# Mutations in a nanobody directed at a DUF2442 protein

The target was a DUF2442 domain-containing protein from Rhodobacterales.

Target sequence: MNDQDPEIIYSKRTGSYLVDNERVEVLIYKSDTDPQWILEVVNRNGTSIVWDDAFINDDMAWRVFQDTVENEGIRAFLDEDDPRMTVH

Starting nanobody, numbered sequentially along its chain: QVQLQESGGGTVQPGGSLKLSCSAAPEFAGPDGRLGWFRQAPGQEREFVAGIIWYPGFPYYADSVKGRFTISRDNAMNAVYLQMNSVKAEDTAVYYCAALKVKYRNSGRSWPSYWGQGTQVTVSS

Predicted complex (target, then binder):
């Protein structure tokens, strides 16, 4: 058995969501050998935004996603070269 | 040494199928890898088609190809595939294998994207 190839568990919250009328993919997952959950959001250009710190449970990861949307909106997930990010 | 190399392009009839392959250097196909496909038609900007997060193996798609294209990976071969079904004329483009951008929220670090040289797909009757 390869220790580098664990089984992956997805939260029920994993799915496609609209943020400011723009779709993102929200991934909340863990390996079956790790009690902690990863939060990752993929934007429409395929860029992954990953939280470095894992979460005790999937509800906490989901809440962080919700808080991010409330505080920052779609700008939290844009590429740096997106025109909406070029304000000086 | 080539970091990302595409193959499998060619001519296909509307409604037909074609499978693209991408051979990736090990640093792109590890547990932290995020690989995918972009395409560019003449006179248009490059657009995202499909991606896969190597770990956990989660595929995701642009709306224009969802339900028609399937992305997959072969862990042993460090390879990514794009199965194109029910192809349309608007799928005609150069298809690029890509290492996808990653941004880390807490540290603020990021990994840039990288593209292969591309493979031509032409949909014609």

All structures and binding effects described here were predicted by computation, and none was measured.

## Round 1: R34S/N106Y

The R34S/N106Y pair was expected to hurt binding relative to the starting nanobody. In CDR1, R34 had formed a salt bridge with target E40 and a hydrogen bond to target S48, whereas the short serine only grazed S48. In CDR3, Y106 kept its main-chain hydrogen bond to target D52 but lost the bond from the asparagine side chain to that residue's backbone. The salt bridge between binder K66 and target E25 also disappeared. Any of these polar losses could have contributed, and the starting design remained the current lead.

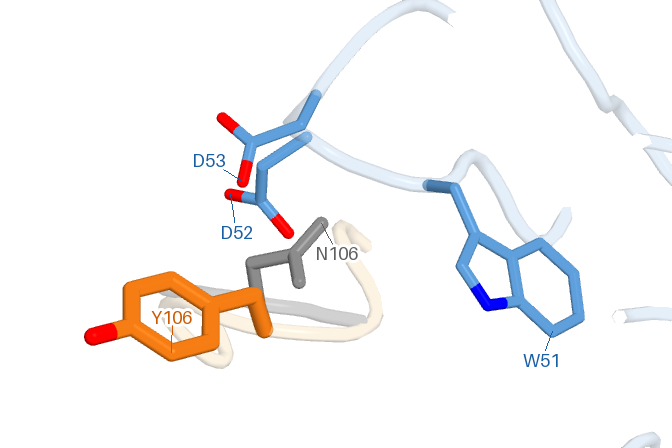
N106Y beside target W51, D52 and D53, with the old side chain gray, the new one orange and target residues blue. The close-ups each come from a single predicted structure, whose polar contacts are dashed; the text follows the consensus of the predictions, so the two can differ.

## Round 2: R34K/P56A

Together, R34K and P56A were expected to hurt severely. Lysine preserved the positive charge and lay against target S48, but reproduced neither the E40 salt bridge nor the S48 hydrogen bond. Arginine's longer, forked side chain may be better suited to spanning those partners. In CDR2, A56 still touched target I8 but exchanged proline's packing against target Y10 for a backbone hydrogen bond. The cost could not be divided between the mutations, and neither was kept.

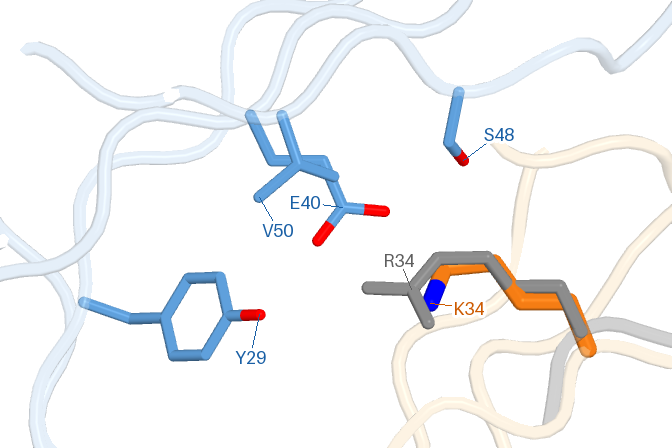
R34K with target Y29, E40, S48 and V50.

## Round 3: S107H

S107H, in CDR3, was expected to hurt and was discarded. Serine had hydrogen-bonded to target D52 through both its backbone and its hydroxyl. Histidine retained a side-chain bond and rested against the aspartate, but the backbone bond vanished, as did that from binder R105 to D52. The larger ring probably displaced the loop from a close fit around this residue.

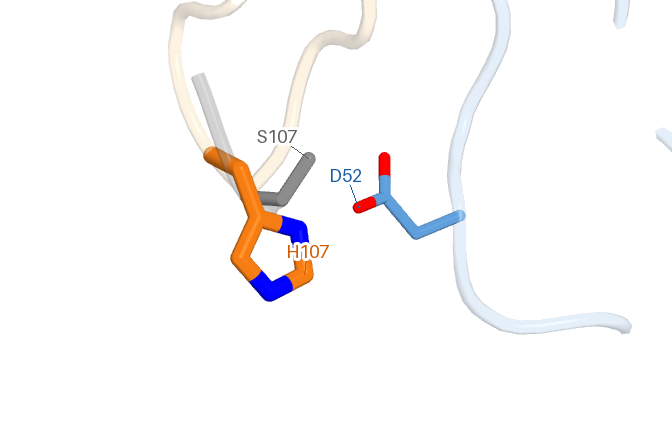
S107H next to target D52.

## Round 4: S110E/W111Y

The CDR3 mutations S110E/W111Y were expected to help, and this variant became the current lead. The contacts did not explain the gain. Neither original residue had engaged the target consistently, and Y111 did not either. E110 sat near target E80, a normally unfavorable pairing of like charges, and binder P56 lost contact with target Y10. An effect on loop shape was possible, but neither mutation could be credited alone.

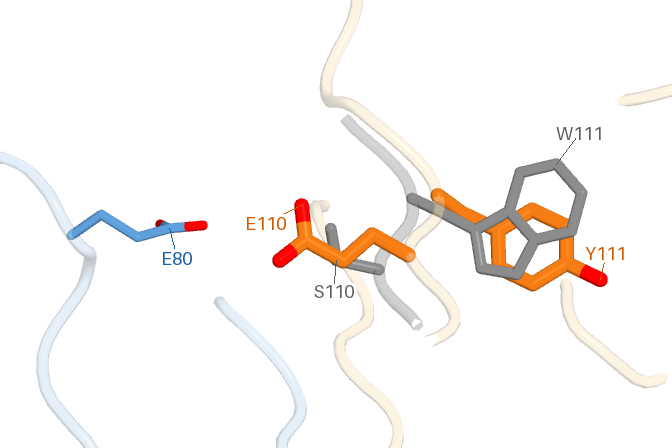
S110E/W111Y with target E80.

## Round 5: I53F/F58E

Introducing I53F/F58E into CDR2 was expected to hurt, so the current lead stood. At position 53, phenylalanine maintained contact with target L27 and traded E40 for V42. Binder F58 had lain across target Y10, T14 and L27, while glutamate found no lasting partner. Replacing an aromatic ring with a charge beside this largely nonpolar patch was a plausible cause, although I53F may have shared the responsibility.

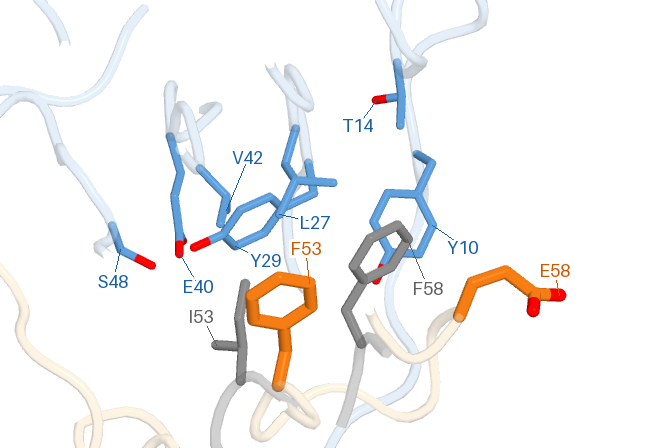
I53F/F58E among target Y10, T14, L27, Y29, E40, V42 and S48.

## Round 6: K103I

K103I was expected to make little difference and was not adopted. Like lysine, isoleucine at this CDR3 position leaned on target T47 and made backbone-to-backbone hydrogen bonds with S48 and V50 of a target strand. Such strand pairing uses main-chain atoms, which probably explained why the charge was dispensable.

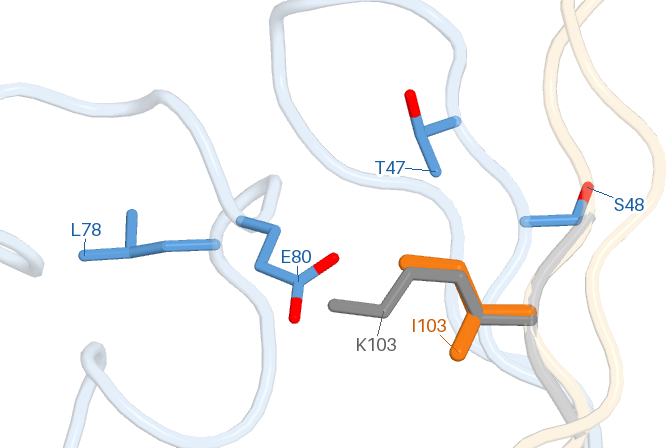
K103I near target T47, S48, L78 and E80.

## Round 7: R105A

Shortening a CDR3 side chain with R105A was expected neither to help nor to hurt. Arginine's salt bridge with target E72 and its contact with I49 were lost. Alanine still touched target W51 and preserved the backbone bonds to V50 and D52, suggesting that the main chain mattered most here too. A new salt bridge from binder K103 to target E80 may also have compensated. The current lead kept R105.

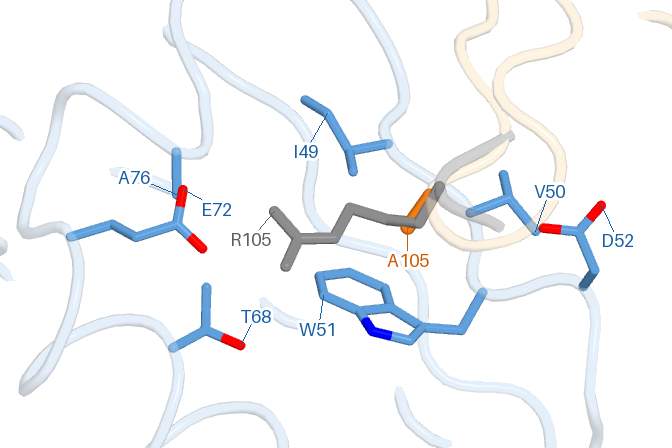
R105A with target I49, V50, W51, D52, T68, E72 and A76.

## Round 8: P56I

The CDR2 mutation P56I was expected to help. In the current lead, proline had contacted target I8 and Y29; isoleucine held both and also reached Y10. Its branched hydrocarbon side chain probably covered this aliphatic and aromatic surface more fully, though release of proline's backbone constraint could have contributed. Elsewhere, binder N106 gained contact with target D53, and binder F38 lost contact with target N45. P56I joined S110E/W111Y in the current lead.

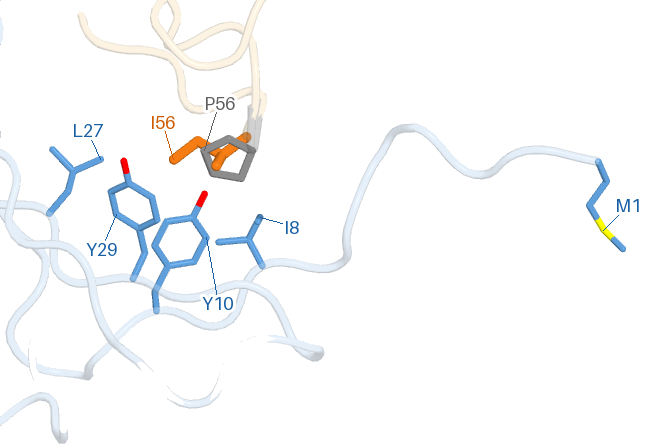
P56I with target M1, I8, Y10, L27 and Y29.

## Round 9: Y55L

No appreciable change was expected from Y55L. The CDR2 tyrosine had rested against target P6, whereas leucine made no persistent contact with the target. The meeting of the tyrosine and proline rings therefore seemed to contribute little. The current lead was unchanged.

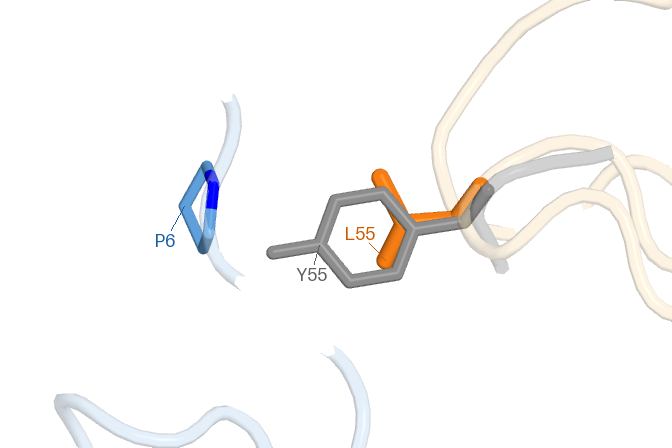
Y55L near target P6.

## Round 10: Y55F/S107L

Combining Y55F with S107L was expected to hurt, and both were dropped. F55 only brushed target P6. L107 kept the backbone bond to target D52 but offered a nonpolar surface where serine had offered a hydrogen bond. Neighboring binder N106 also lost its bonds to the backbone of target D52 and D53, along with its packing against D53. Given the tolerance of Y55L, position 107 was the likelier source of the penalty.

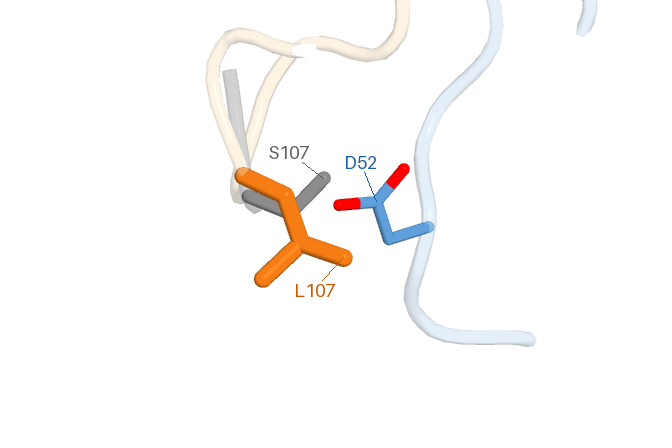
S107L beside target D52.

## Round 11: S107A

On its own, S107A was expected to hurt. Alanine preserved the backbone bond to target D52 but lacked the hydroxyl that had also bonded to it, and binder N106 again lost its hold on the backbone of target D52 and D53. Because alanine is small, crowding could not account for this result. With the histidine and leucine variants, it suggested that the site needed a side chain both compact and able to donate a hydrogen bond. Serine stayed.

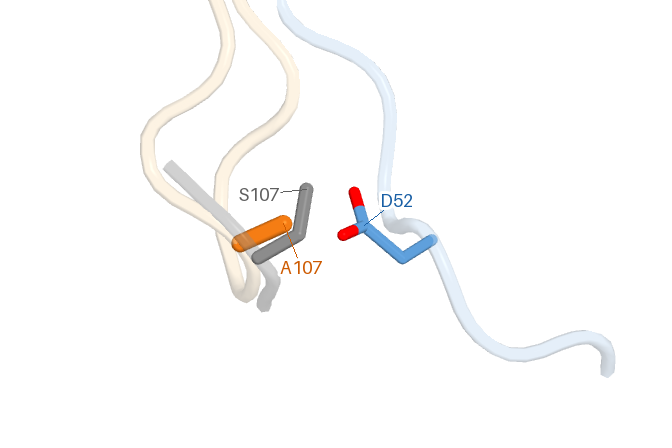
S107A with target D52.

## Round 12: R34Y/N106A

R34Y/N106A was expected to hurt and was not carried forward. Tyrosine lay against target E40 and S48, but replaced the salt bridge to E40 with a hydrogen bond from an uncharged side chain. A106 kept its main-chain bond and packing with target D52, while losing the D53 contact and the amide that had bonded to the target backbone. Each mutation removed a specific polar interaction, so either could have been responsible.

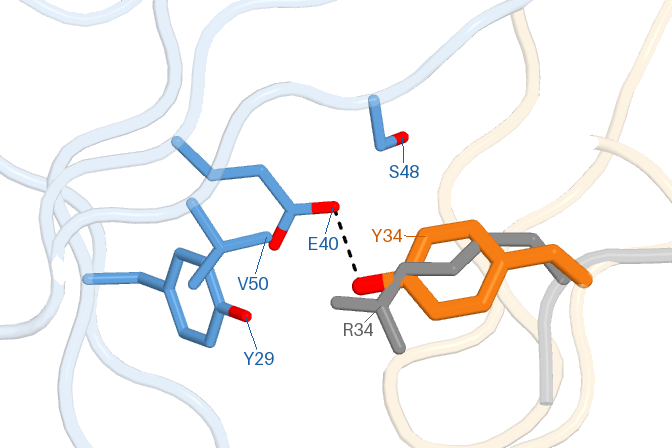
R34Y among target Y29, E40, S48 and V50.

## Round 13: Y55R/K103I

The expected effect of Y55R/K103I was roughly neutral, leaving the current lead in place. R55 gave up target P6 and only skimmed Y29 and I38. I103 lost lysine's hydrogen bond to the backbone of target L78 but maintained the T47 contact and the pairing with S48 and V50. This agreed with the earlier tolerance at both binder positions.

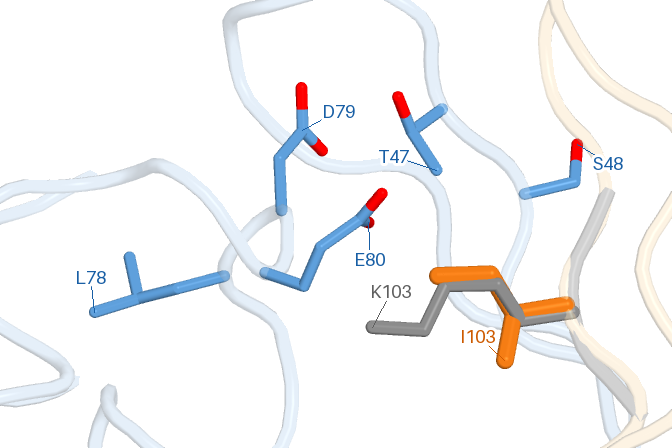
K103I with target T47, S48, L78, D79 and E80.

## Round 14: R105K

With R105K, binding was expected to stay about the same. Despite its charge, lysine did not retain the salt bridge to target E72, and the I49 contact went too. Like alanine, it preserved the contact with target W51 and the backbone bonds to V50 and D52, strengthening the inference that arginine's tip was optional. The mutation was not retained.

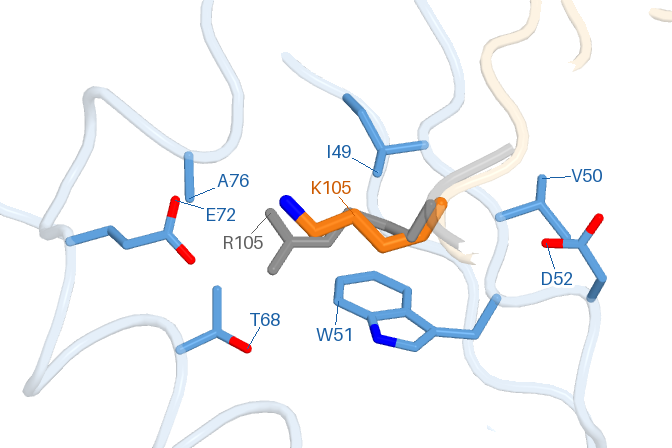
R105K near target I49, V50, W51, D52, T68, E72 and A76.

## Round 15: Y55W

Enlarging the ring with Y55W was expected to have little effect. Tryptophan reached target I8 and Y29 in addition to P6, yet the wider contact brought no predicted advantage. Position 55 thus appeared indifferent to both gaining and losing packing, and the current lead kept its tyrosine.

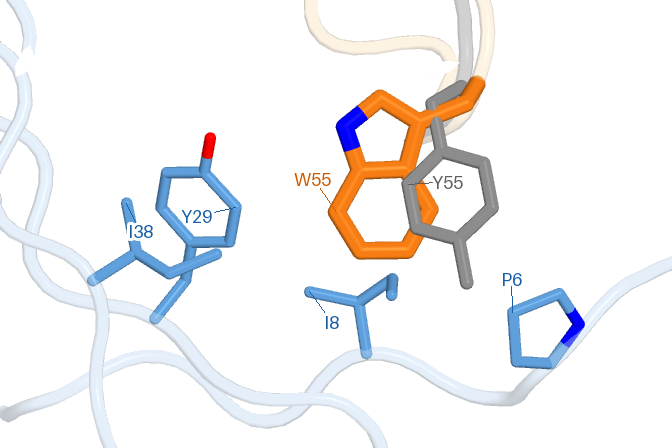
Y55W with target P6, I8, Y29 and I38.

## Round 16: F58Y

F58Y was expected to leave binding essentially unchanged and was set aside. Tyrosine preserved phenylalanine's contacts with target Y10 and L27 and added T14. Either aromatic ring seemed adequate for this patch, with no evident benefit from the hydroxyl.

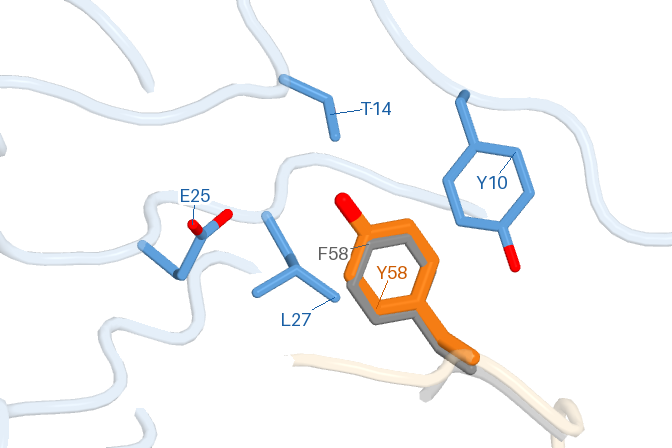
F58Y beside target Y10, T14, E25 and L27.

## Round 17: Y104I/R105S

The adjacent CDR3 mutations Y104I/R105S were expected to hurt greatly. I104 still touched target D52 but lost tyrosine's contact with V50. S105 kept the backbone pairing with target V50 and the W51 contact, while losing I49, the E72 salt bridge and the backbone bond to D52. The disturbance spread: binder V102 left target S48, and binder N106 lost hydrogen bonds to target D52 and D53. Since position 105 had tolerated alanine and lysine, removal of the Y104 ring was a likely contributor, although it was never tested alone. Both mutations were rejected.

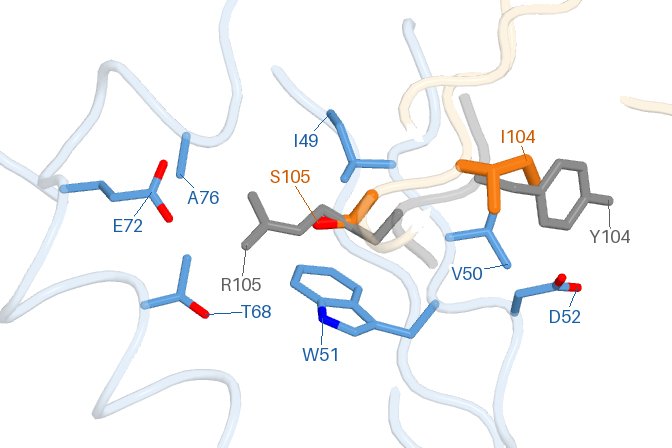
Y104I/R105S with target I49, V50, W51, D52, T68, E72 and A76.

## Round 18: E110P

E110P was expected to hurt by a large margin, and the current lead kept its glutamate. Proline removed the like-charge pairing with target E80 and made no sustained contact of its own. Binder K101 gained a salt bridge with target D81, while binder K103 and N106 lost packing against target T47 and D53, respectively. These shifts did not readily explain so large a penalty. Proline's restricted backbone may have been incompatible with the conformation of CDR3.

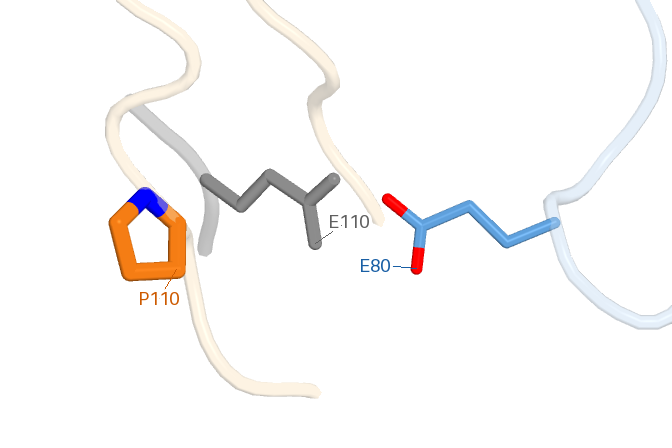
E110P near target E80.

## The design carrying P56I/S110E/W111Y

The best design overall emerged from round 8. Its mutations, P56I/S110E/W111Y, were together expected to help greatly relative to the starting nanobody, and its interface was predicted with confidence.

Final sequence: QVQLQESGGGTVQPGGSLKLSCSAAPEFAGPDGRLGWFRQAPGQEREFVAGIIWYIGFPYYADSVKGRFTISRDNAMNAVYLQMNSVKAEDTAVYYCAALKVKYRNSGREYPSYWGQGTQVTVSS

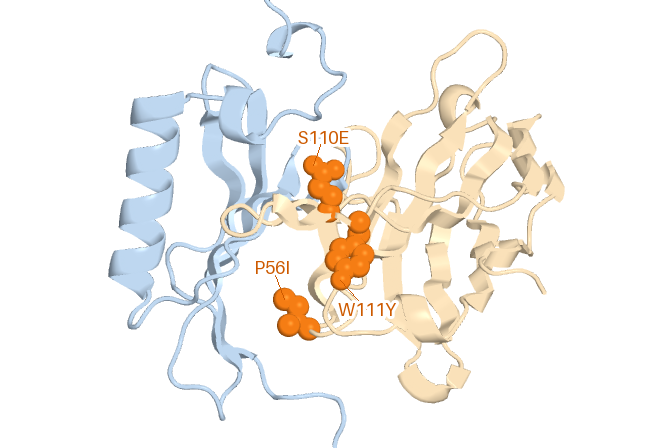
The whole final complex, with the target pale blue, the binder pale orange and side chains that differ from the start as orange spheres.

The predictions favored a binder whose CDR3 paired with the target strand at S48 and V50 through the backbone of positions 101, 103 and 105, then surrounded target D52 with hydrogen bonds. Side chains at 103 and 105 could vary while those bonds survived, but position 107 called for serine's small hydroxyl side chain. The aromatic Y104, the amide of N106 and the R34 salt bridge to target E40 also appeared worth preserving, although that evidence came only from paired mutations.

In CDR2, the predictions favored nonpolar coverage of target I8, Y10, L27 and Y29, with isoleucine at 56 and probably an aromatic ring at 58, while position 55 was permissive. E110 and Y111 were favored as a pair, for reasons the contacts did not reveal. The changes to avoid were proline at 110, bulky or nonpolar side chains at 107 and, less certainly, a negative charge at 58 or replacement of R34, Y104 or N106.